# Tuning an antibody Fv against a Penicillium TUDOR domain protein

Our target was a hypervirulence associated TUDOR domain-containing protein from Penicillium: MSDNEVTDKHGNVINYGDYVSTKIRGGTHEGRVEEVITDLQRAEEVGVKNPPKIRFENKDGKMVAHNPGTLEVDETE

Our starting binder was an antibody Fv, with heavy-chain and light-chain variable domains: VH: QVQLLQGGAGLLKPSETLSLTCAVYGGSLRGYLWSWIRQPPGKGLEWIGEIFSSGTTKYNPSLESRISISVDTSKNQVFLRVRFVTAADTAVYFCSGRNAFSPDLPAPDIWGQGTMVTVSS VL: DIVMTQSPLSLPVTPGEPASISCRSSQSLQRSNGNNLLVWYLQKPGQAPHLLIYLASKRYSGVPGRFSGSGSGTDFTLKISRVEVEDVGVYYCMQSLQYPLTFGQGTKLEIK

Predicted starting complex, target first:
């Protein structure tokens, strides 16, 4: 439905509530997507640069934002 | 082990605002998505919406204009408000939760006991 | 919205007999990895719903082995191999693929 679809590294659409993960230096960031940020105004409001960005809370409690193409949507078994 | 205790409710008149509280024990609000689900007497279940502890919400489009869900992290509580109630809002209201960091379980598995709300005609 | 349709809506059984409940969705619940985002709940009289089955076929912790789920795509089944008196209540399927989350209309299991 939405023309603002963004995809993970494998081409899977990333939506609110999806579980996502990415490798970072020294570990992994992972969590449930709270916001898919695609426009510049919204990016400025939340303090992220160069949309699109996927914002989620990591297990350590830190809000993080990552490029969609670095993420993997965890389609659970 | 996380437990949910519900408060608020009672008898409302049409057009009033419904306010319900869900207190979380045995854990923090963080790490869970908290949902409200309602059940009219003798009828099925309807998902109202959910909230992250950060305050990010998702609502059922059928109710979106009239509802708000919020959290108070200092009190470890989740709230539901439904504005402009009618008899159609008469239901048992449940709060529930699901672990945000469990990719295998995309559904609520922790439930409060429910709060009966009656809106007079 | 994804519409969830259950049958039967009323299911009288004798203890010890098997029971089977069908749930059909208006569109596929299967993700590209093959997982089906279909959940079964039981609501015992006077209680909140509690989770029985997730991902169409996986039993939630503490759920007796007599409960099993199967199906894929749009057609799903919950089976109870030997019904016990404590199994009475209303069974709901729910889809968790797409917002808003939606439930079937429920199947009331009773001892006849």
């Amino acid at each position: 439905m939405s023309d603002n679809e963004v995809t993970d590294k494998h081409g899977n659409v990333i939506n609110y509530g999806d579980y996502v993960s990415t490798k970072i230096r020294g570990g992994t960031h992972e969590g449930r997507v709270e916001e898919v940020i695609t426009d510049l105004q919204r990016a400025e409001e939340v303090g992220v640069k160069n949309p699109p960005k996927i914002r989620f809370e990591n297990k350590d409690g830190k809000m993080v934002a990552h490029n969609p193409g670095t993420l993997e949507v965890d389609e659970t078994e | 082990q996380v437990q949910l205790l519900q408060g608020g409710a009672g008898l409302l008149k049409p057009s009033e605002t419904l306010s319900l509280t869900c207190a979380v024990y045995g854990g923090s609000l963080r790490g869970y998505l908290w949902s409200w689900i309602r059940q009219p007497p003798g009828k099925g279940l309807e998902w109202i919406g959910e909230i992250f502890s950060s305050g990010t919400t998702k609502y059922n489009p059928s109710l979106e204009s009239r509802i708000s869900i919020s959290v108070d992290t200092s009190k470890n509580q989740v709230f539901l408000r439904v504005r402009f109630v009618t008899a159609a809002d008469t239901a048992v209201y449940f709060c529930s939760g699901r672990n945000a960091f469990s990719p295998d379980l995309p559904a609520p598995d922790i439930w409060g006991q429910g709060t009966m709300v009656t809106v007079s005609s | 919205d994804i519409v969830m349709t259950q049958s039967p809506l009323s299911l009288p059984v004798t203890p010890g007999e098997p029971a089977s409940i069908s749930c059909r969705s208006s569109q596929s619940l299967q993700r590209s990895n093959g997982n089906n985002l279909l959940v079964w709940y039981l609501q015992k009289p006077g209680q909140a719903p509690h989770l029985l089955i997730y991902l169409a076929s996986k039993r939630y912790s503490g759920v007796p082995g007599r409960f099993s789920g199967s199906g894929s795509g749009t057609d799903f089944t919950l089976k109870i191999s030997r019904v016990e008196v404590e199994d009475v209540g209303v069974y709901y399927c729910m889809q968790s693929l797409q917002y808003p989350l939606t439930f079937g209309q429920g199947t009331k299991l009773e001892i006849k």

The site spanned target strands and loops rich in acidic residues, including D18, E34, E57, D74 and E75, along with Y16, Y19 and the basic R32. At the start, all three heavy-chain CDR loops touched the target, each contacting R32, while light-chain CDR-L1 met D18, E75 and T76. Numbering ran sequentially along each chain.

Nobody measured binding here: every structure and outcome came from a predictive model. A script chose the substitutions, and each variant was built on and compared with the best design so far, the incumbent.

## 1. Heavy-chain L33F and T57G

We began with heavy-chain L33F in CDR-H1 and T57G in CDR-H2. The leucine had rested against target R32, and the threonine had grazed target Y16. Next to the incumbent, this variant was predicted to bind far worse. It had no reliable pose, so contacts could not tell us whether the added bulk or the flexible glycine was responsible.

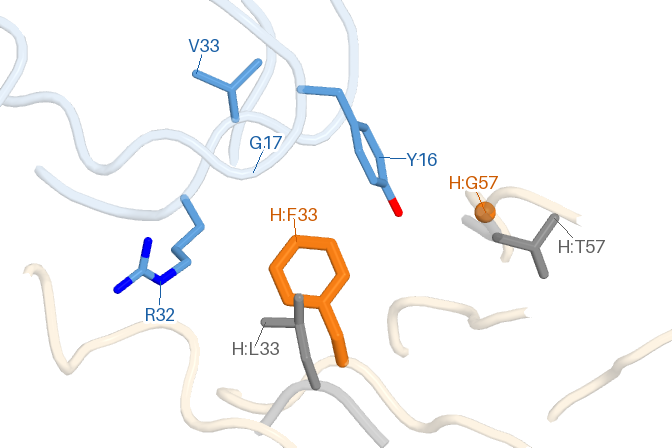
Heavy-chain L33F and T57G near target Y16 and R32, with old side chains gray, new ones orange and target residues blue. In every panel, a dashed line is a polar contact in that particular model; the description keeps to bonds found in a majority of the models.

## 2. Heavy-chain L33K, F52Q and S102K

Heavy-chain L33K, F52Q and S102K all changed neighbors of target R32. L33 had leaned on it, F52 had lain against it and target Y16 and E34, and S102 in CDR-H3 had offered it a backbone hydrogen bond. Once these were made, the binder was expected to grip far more loosely than the incumbent. No dependable complex emerged. Lysines beside an arginine may have been repelled, and losing the aromatic ring may have cost packing.

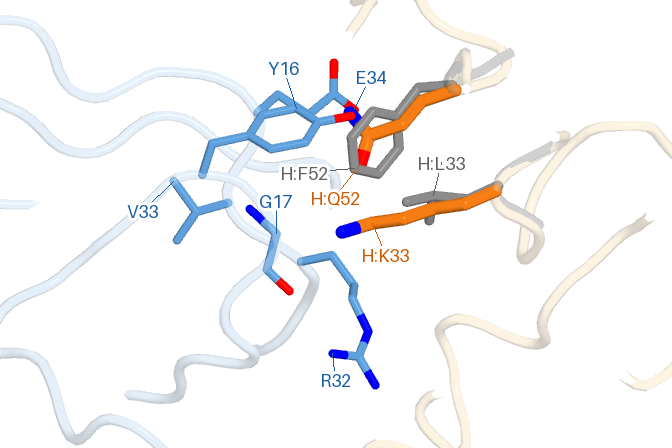
Heavy-chain F52Q and L33K, overlaid on the incumbent's pose, with target Y16, R32 and E34.

## 3. Heavy-chain F101Y

Heavy-chain F101Y added a hydroxyl to a CDR-H3 ring that had sat against target G31, N58 and K59. Against the incumbent, predicted binding came out weaker. The variant could not be placed with confidence, which left the cost of the hydroxyl in this setting unexplained.

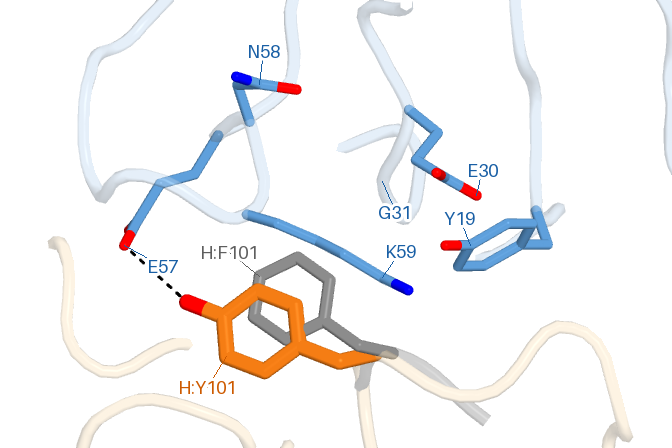
Heavy-chain F101Y with target Y19, G31, N58 and K59.

## 4. Heavy-chain L33P and F101Y

Here heavy-chain F101Y, at the contact with target G31, N58 and K59, was paired with L33P, which replaced the leucine on target R32. With both in place, predicted binding fell sharply, and the pose was again uncertain. Since the drop exceeded that for F101Y alone, the proline probably did harm of its own, perhaps by constraining the CDR-H1 backbone.

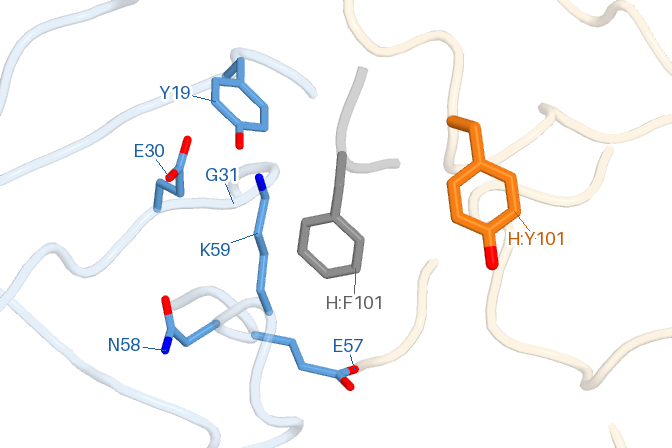
Heavy-chain F101Y, overlaid on the incumbent's pose, with target Y19, G31, N58 and K59.

## 5. Heavy-chain F52W and light-chain L55F

Heavy-chain F52W enlarged the ring lying against target Y16, R32 and E34, while light-chain L55F enlarged a CDR-L2 residue touching target T76. Per the model, the pair probably impaired recognition of the target. There was no trustworthy pose to inspect, although crowding at either position was a possible cause. The starting design remained the incumbent.

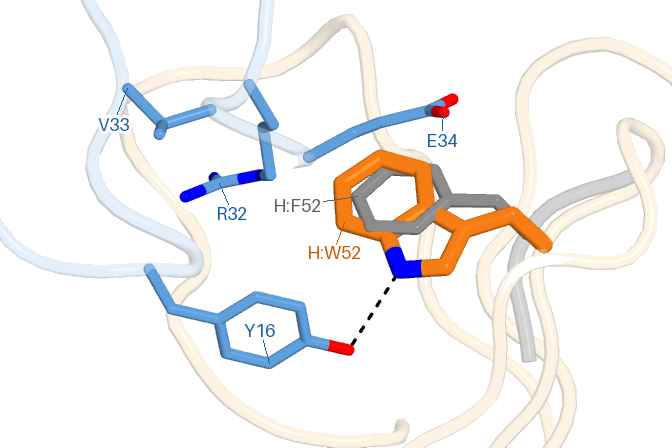
Heavy-chain F52W with target Y16, R32, V33 and E34.

## 6. Heavy-chain N99D and D104L

In CDR-H3, heavy-chain N99D changed a residue that had only brushed target R32, and D104L changed one that had skimmed target T76 and E77. The computed outcome was a more stable complex, and both substitutions were carried forward.

The backbone of D99 hydrogen-bonded to target R32, and L104 settled against target T76 and E77. Contacts shifted in CDR-H2 too: heavy-chain S53 gained a hydrogen bond to target E57, while E50 lost its bond to target Y16. Replacing a carboxylate near a glutamate with leucine plausibly traded repulsion for packing, but neither substitution was tested alone.

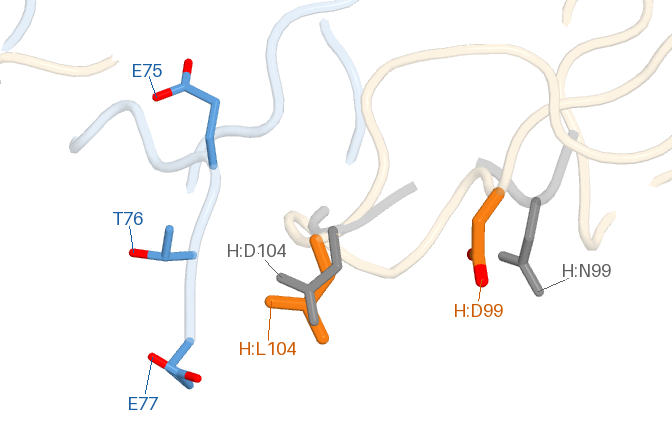
Heavy-chain D104L and N99D with target E75, T76 and E77.

## 7. Light-chain R31Y

Light-chain R31Y replaced a CDR-L1 arginine that had formed salt bridges with target D18 and E75, hydrogen-bonded to the V13 backbone and lain against V73 and E75. Next to the incumbent, the variant was predicted to bind worse.

The tyrosine still touched target V73 and hydrogen-bonded to D18, but both salt bridges were gone. A neutral ring was apparently a poor exchange for a positive charge between two carboxylates.

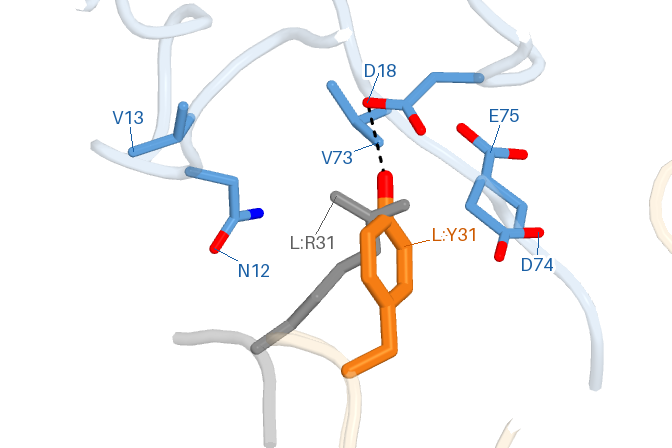
Light-chain R31Y with target V13, D18, V73 and E75.

## 8. Heavy-chain S102D and P103G

Heavy-chain S102D and P103G altered adjacent CDR-H3 residues. The serine's backbone had bonded to target R32, and the proline had nestled against target Y19, D74 and E75. Once both were changed, the modelled grip was much looser than the incumbent's. No reliable pose was found. Glycine may have sacrificed packing and loop rigidity, and aspartate may have been unwelcome on so acidic a surface.

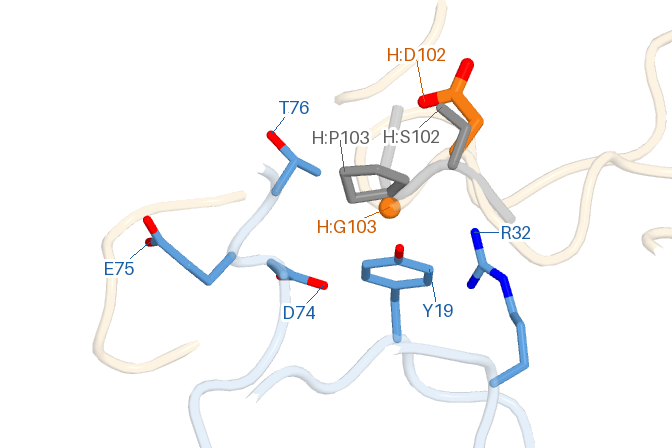
Heavy-chain P103G and S102D with target Y19, R32, D74 and E75.

## 9. Heavy-chain P106R

Further along CDR-H3, heavy-chain P106R replaced a proline that had made only glancing contact with target R32. Set against the incumbent, it gave stronger predicted binding, and the arginine was kept.

R106 formed a salt bridge with target D18, although it also lay near the like charge of target R32. Elsewhere, heavy-chain E50 and A100 regained hydrogen bonds to target Y16 and R32, respectively, while heavy-chain L33 stopped packing against R32. The new ion pair seemed to outweigh the nearby repulsion.

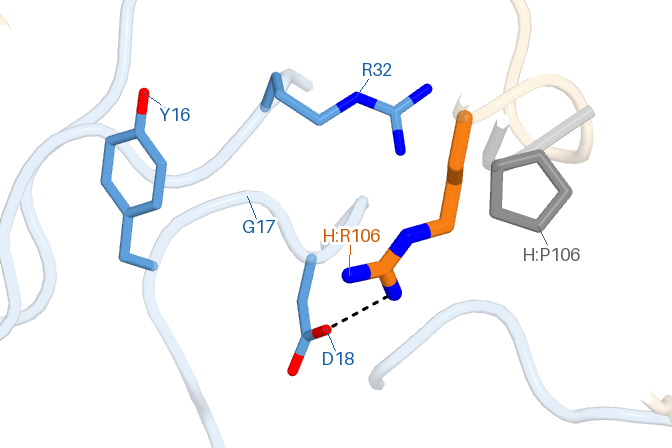
Heavy-chain P106R with target Y16, D18 and R32.

## 10. Heavy-chain G31Y and L33F

Heavy-chain G31Y and L33F put two aromatic rings into CDR-H1. The glycine had made no consistent contact, and the leucine by now only grazed target Y16. With both rings in place, predicted binding fell steeply. The pose was too uncertain to explain why. Both variants containing L33F had fared badly, hinting at limited room, but each also carried another substitution.

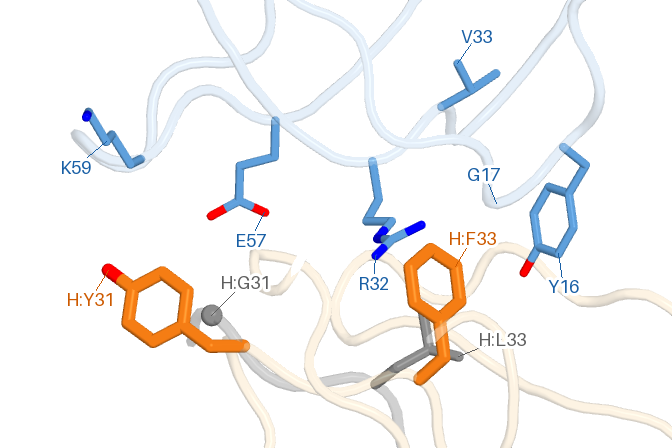
Heavy-chain L33F and G31Y with target Y16, R32, E57 and K59.

## 11. Heavy-chain R30I and R106Q

Heavy-chain R30I and R106Q removed two positive charges. R30, in CDR-H1, had paired with target E57, hydrogen-bonded to the K59 backbone and touched G61, while R106 had paired with target D18. Per the model, recognition of the target was probably severely impaired.

I30 scarcely reached target E57 and G61, and Q106 merely brushed target R32. Losing both salt bridges was the likely cause, though we could not apportion the damage.

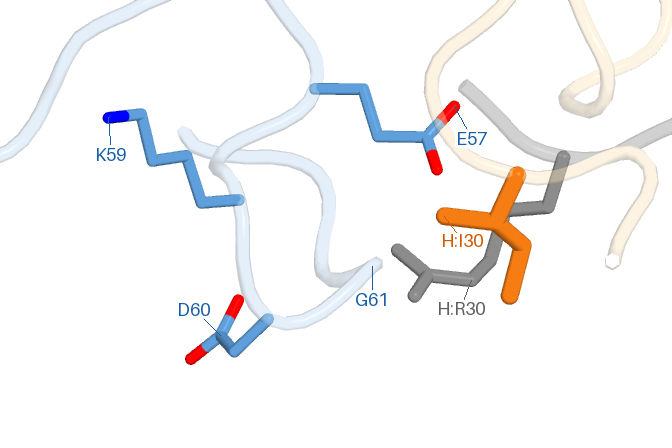
Heavy-chain R30I with target E57, K59, D60 and G61.

## 12. Heavy-chain R106L

Heavy-chain R106L changed just the arginine that bridged to target D18 and sat close to target R32. The predicted outcome was a less stable complex.

The leucine made only marginal contact with target R32, and light-chain S32 lost a hydrogen bond to target E75. Relieving the like-charge contact evidently did not repay the lost salt bridge. Arginine had now outperformed both proline and leucine here, which suggested that its charge mattered.

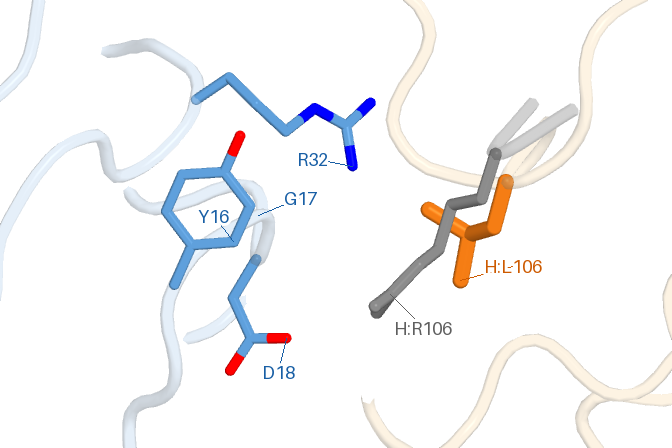
Heavy-chain R106L with target Y16, D18 and R32.

## 13. Heavy-chain F101Y and P103K

Heavy-chain F101Y returned, accompanied by P103K. In the incumbent, the phenylalanine had lain against target Y19, G31, N58 and K59, and the proline against Y19. Compared with that design, predicted binding was stronger, and this variant became the incumbent.

Y101 kept the ring's contacts and added hydrogen bonds to the backbone of target E57 and N58. K103 lay along target Y19 and D74, formed a salt bridge with D74, and bonded through its backbone to R32. Light-chain S32 and N33 each gave up a hydrogen bond to target E75. Earlier, F101Y alone had been unfavorable. Either the lysine outweighed its cost, or the altered CDR-H3 now positioned the hydroxyl usefully; the variants did not distinguish these readings.

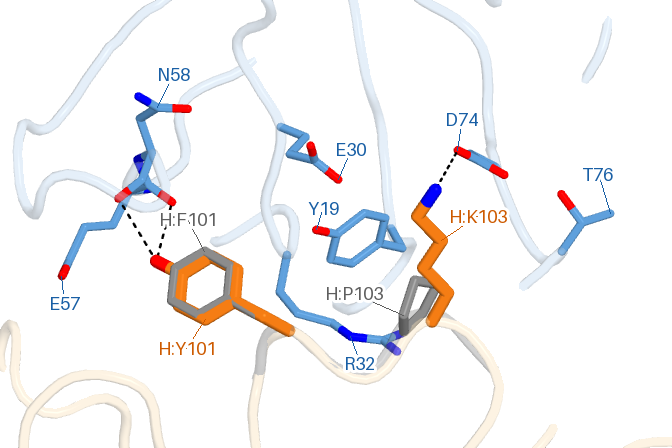
Heavy-chain F101Y and P103K with target Y19, R32, E57, N58 and D74.

## 14. Heavy-chain Y101I

Heavy-chain Y101I put a branched aliphatic side chain in place of the ring that touched target Y19, G31, N58 and K59 and bonded to the target backbone. Once it was made, the binder was expected to hold on far more loosely than the incumbent.

The isoleucine retained only a faint contact with target Y19, and heavy-chain K103 lost its backbone bond to target R32. Hydrophobicity alone seemed insufficient without the reach and flat face of a ring.

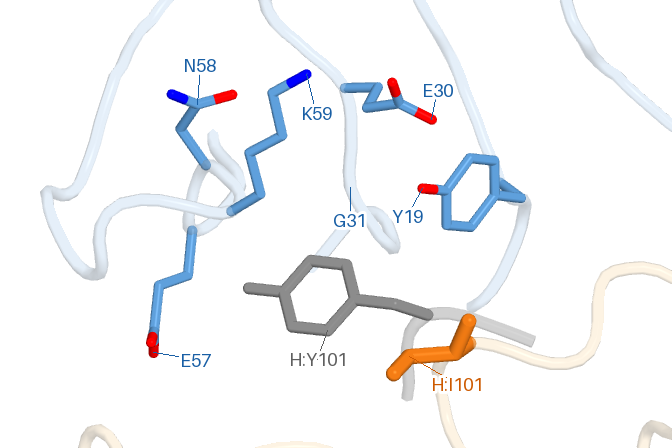
Heavy-chain Y101I with target Y19, G31, E57, N58 and K59.

## 15. Heavy-chain L33I and S102N, light-chain Y99R

This variant combined heavy-chain L33I and S102N with light-chain Y99R in CDR-L3. The leucine had grazed target Y16, the serine's backbone had bonded to target R32, and the tyrosine had rested on target Y16. Against the incumbent, computed binding was stronger, and all three were kept.

I33 packed against target R32, N102 preserved the backbone bond, and light-chain R99 still lay against target Y16. Heavy-chain S53 gained a hydrogen bond to target E57, while light-chain S32 lost one to target N12. Restored packing and added positive charge near an acidic target may both have helped, but no single substitution could be credited.

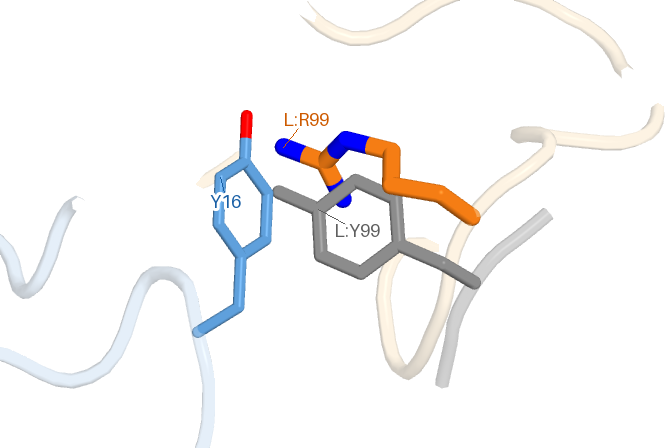
Light-chain Y99R with target Y16.

## What this target wanted from a binder

That last variant was the best overall, predicted to bind far better than the start and with a confidently modelled interface. It carried heavy-chain L33I, N99D, F101Y, S102N, P103K, D104L and P106R, plus light-chain Y99R.

Its sequence was: VH: QVQLLQGGAGLLKPSETLSLTCAVYGGSLRGYIWSWIRQPPGKGLEWIGEIFSSGTTKYNPSLESRISISVDTSKNQVFLRVRFVTAADTAVYFCSGRDAYNKLLRAPDIWGQGTMVTVSS VL: DIVMTQSPLSLPVTPGEPASISCRSSQSLQRSNGNNLLVWYLQKPGQAPHLLIYLASKRYSGVPGRFSGSGSGTDFTLKISRVEVEDVGVYYCMQSLQRPLTFGQGTKLEIK

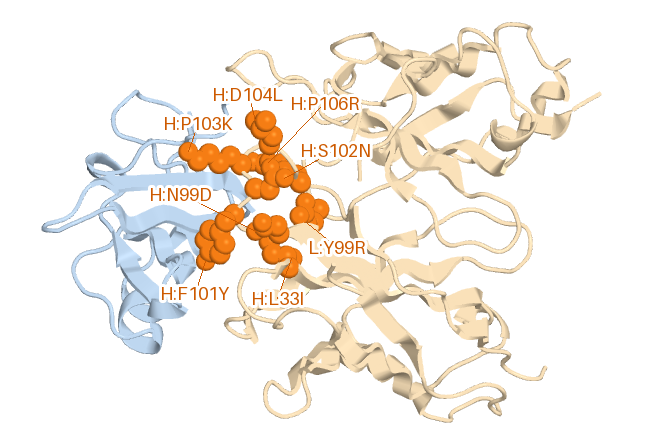
The final complex, with the target pale blue, the binder pale orange and side chains differing from the start as orange spheres.

The predictions favored long, positive side chains facing the target's carboxylates. Heavy-chain R30 met target E57, heavy-chain K103 met D74, light-chain K58 met E77, and heavy-chain R106 and light-chain R31 both met D18 and E75. The evidence was cleanest for those last two positions, which were varied alone.

They also favored an aromatic ring at heavy-chain 101, with tyrosine succeeding only in the remodelled loop. Around target R32, the preferred design used CDR-H3 backbone hydrogen bonds, a medium-sized aliphatic residue at heavy-chain 33 and phenylalanine at heavy-chain 52. The small hydroxyl side chains of heavy-chain S54 and T56 served target E34, and heavy-chain L104 covered target T76 and E77.

The predictions argued against neutralizing the salt-bridging arginines or removing the ring at heavy-chain 101. More tentatively, since those substitutions came in groups, they disfavored new rings, lysine or proline in CDR-H1, replacement of heavy-chain F52, and a charged heavy-chain 102 or a glycine at 103.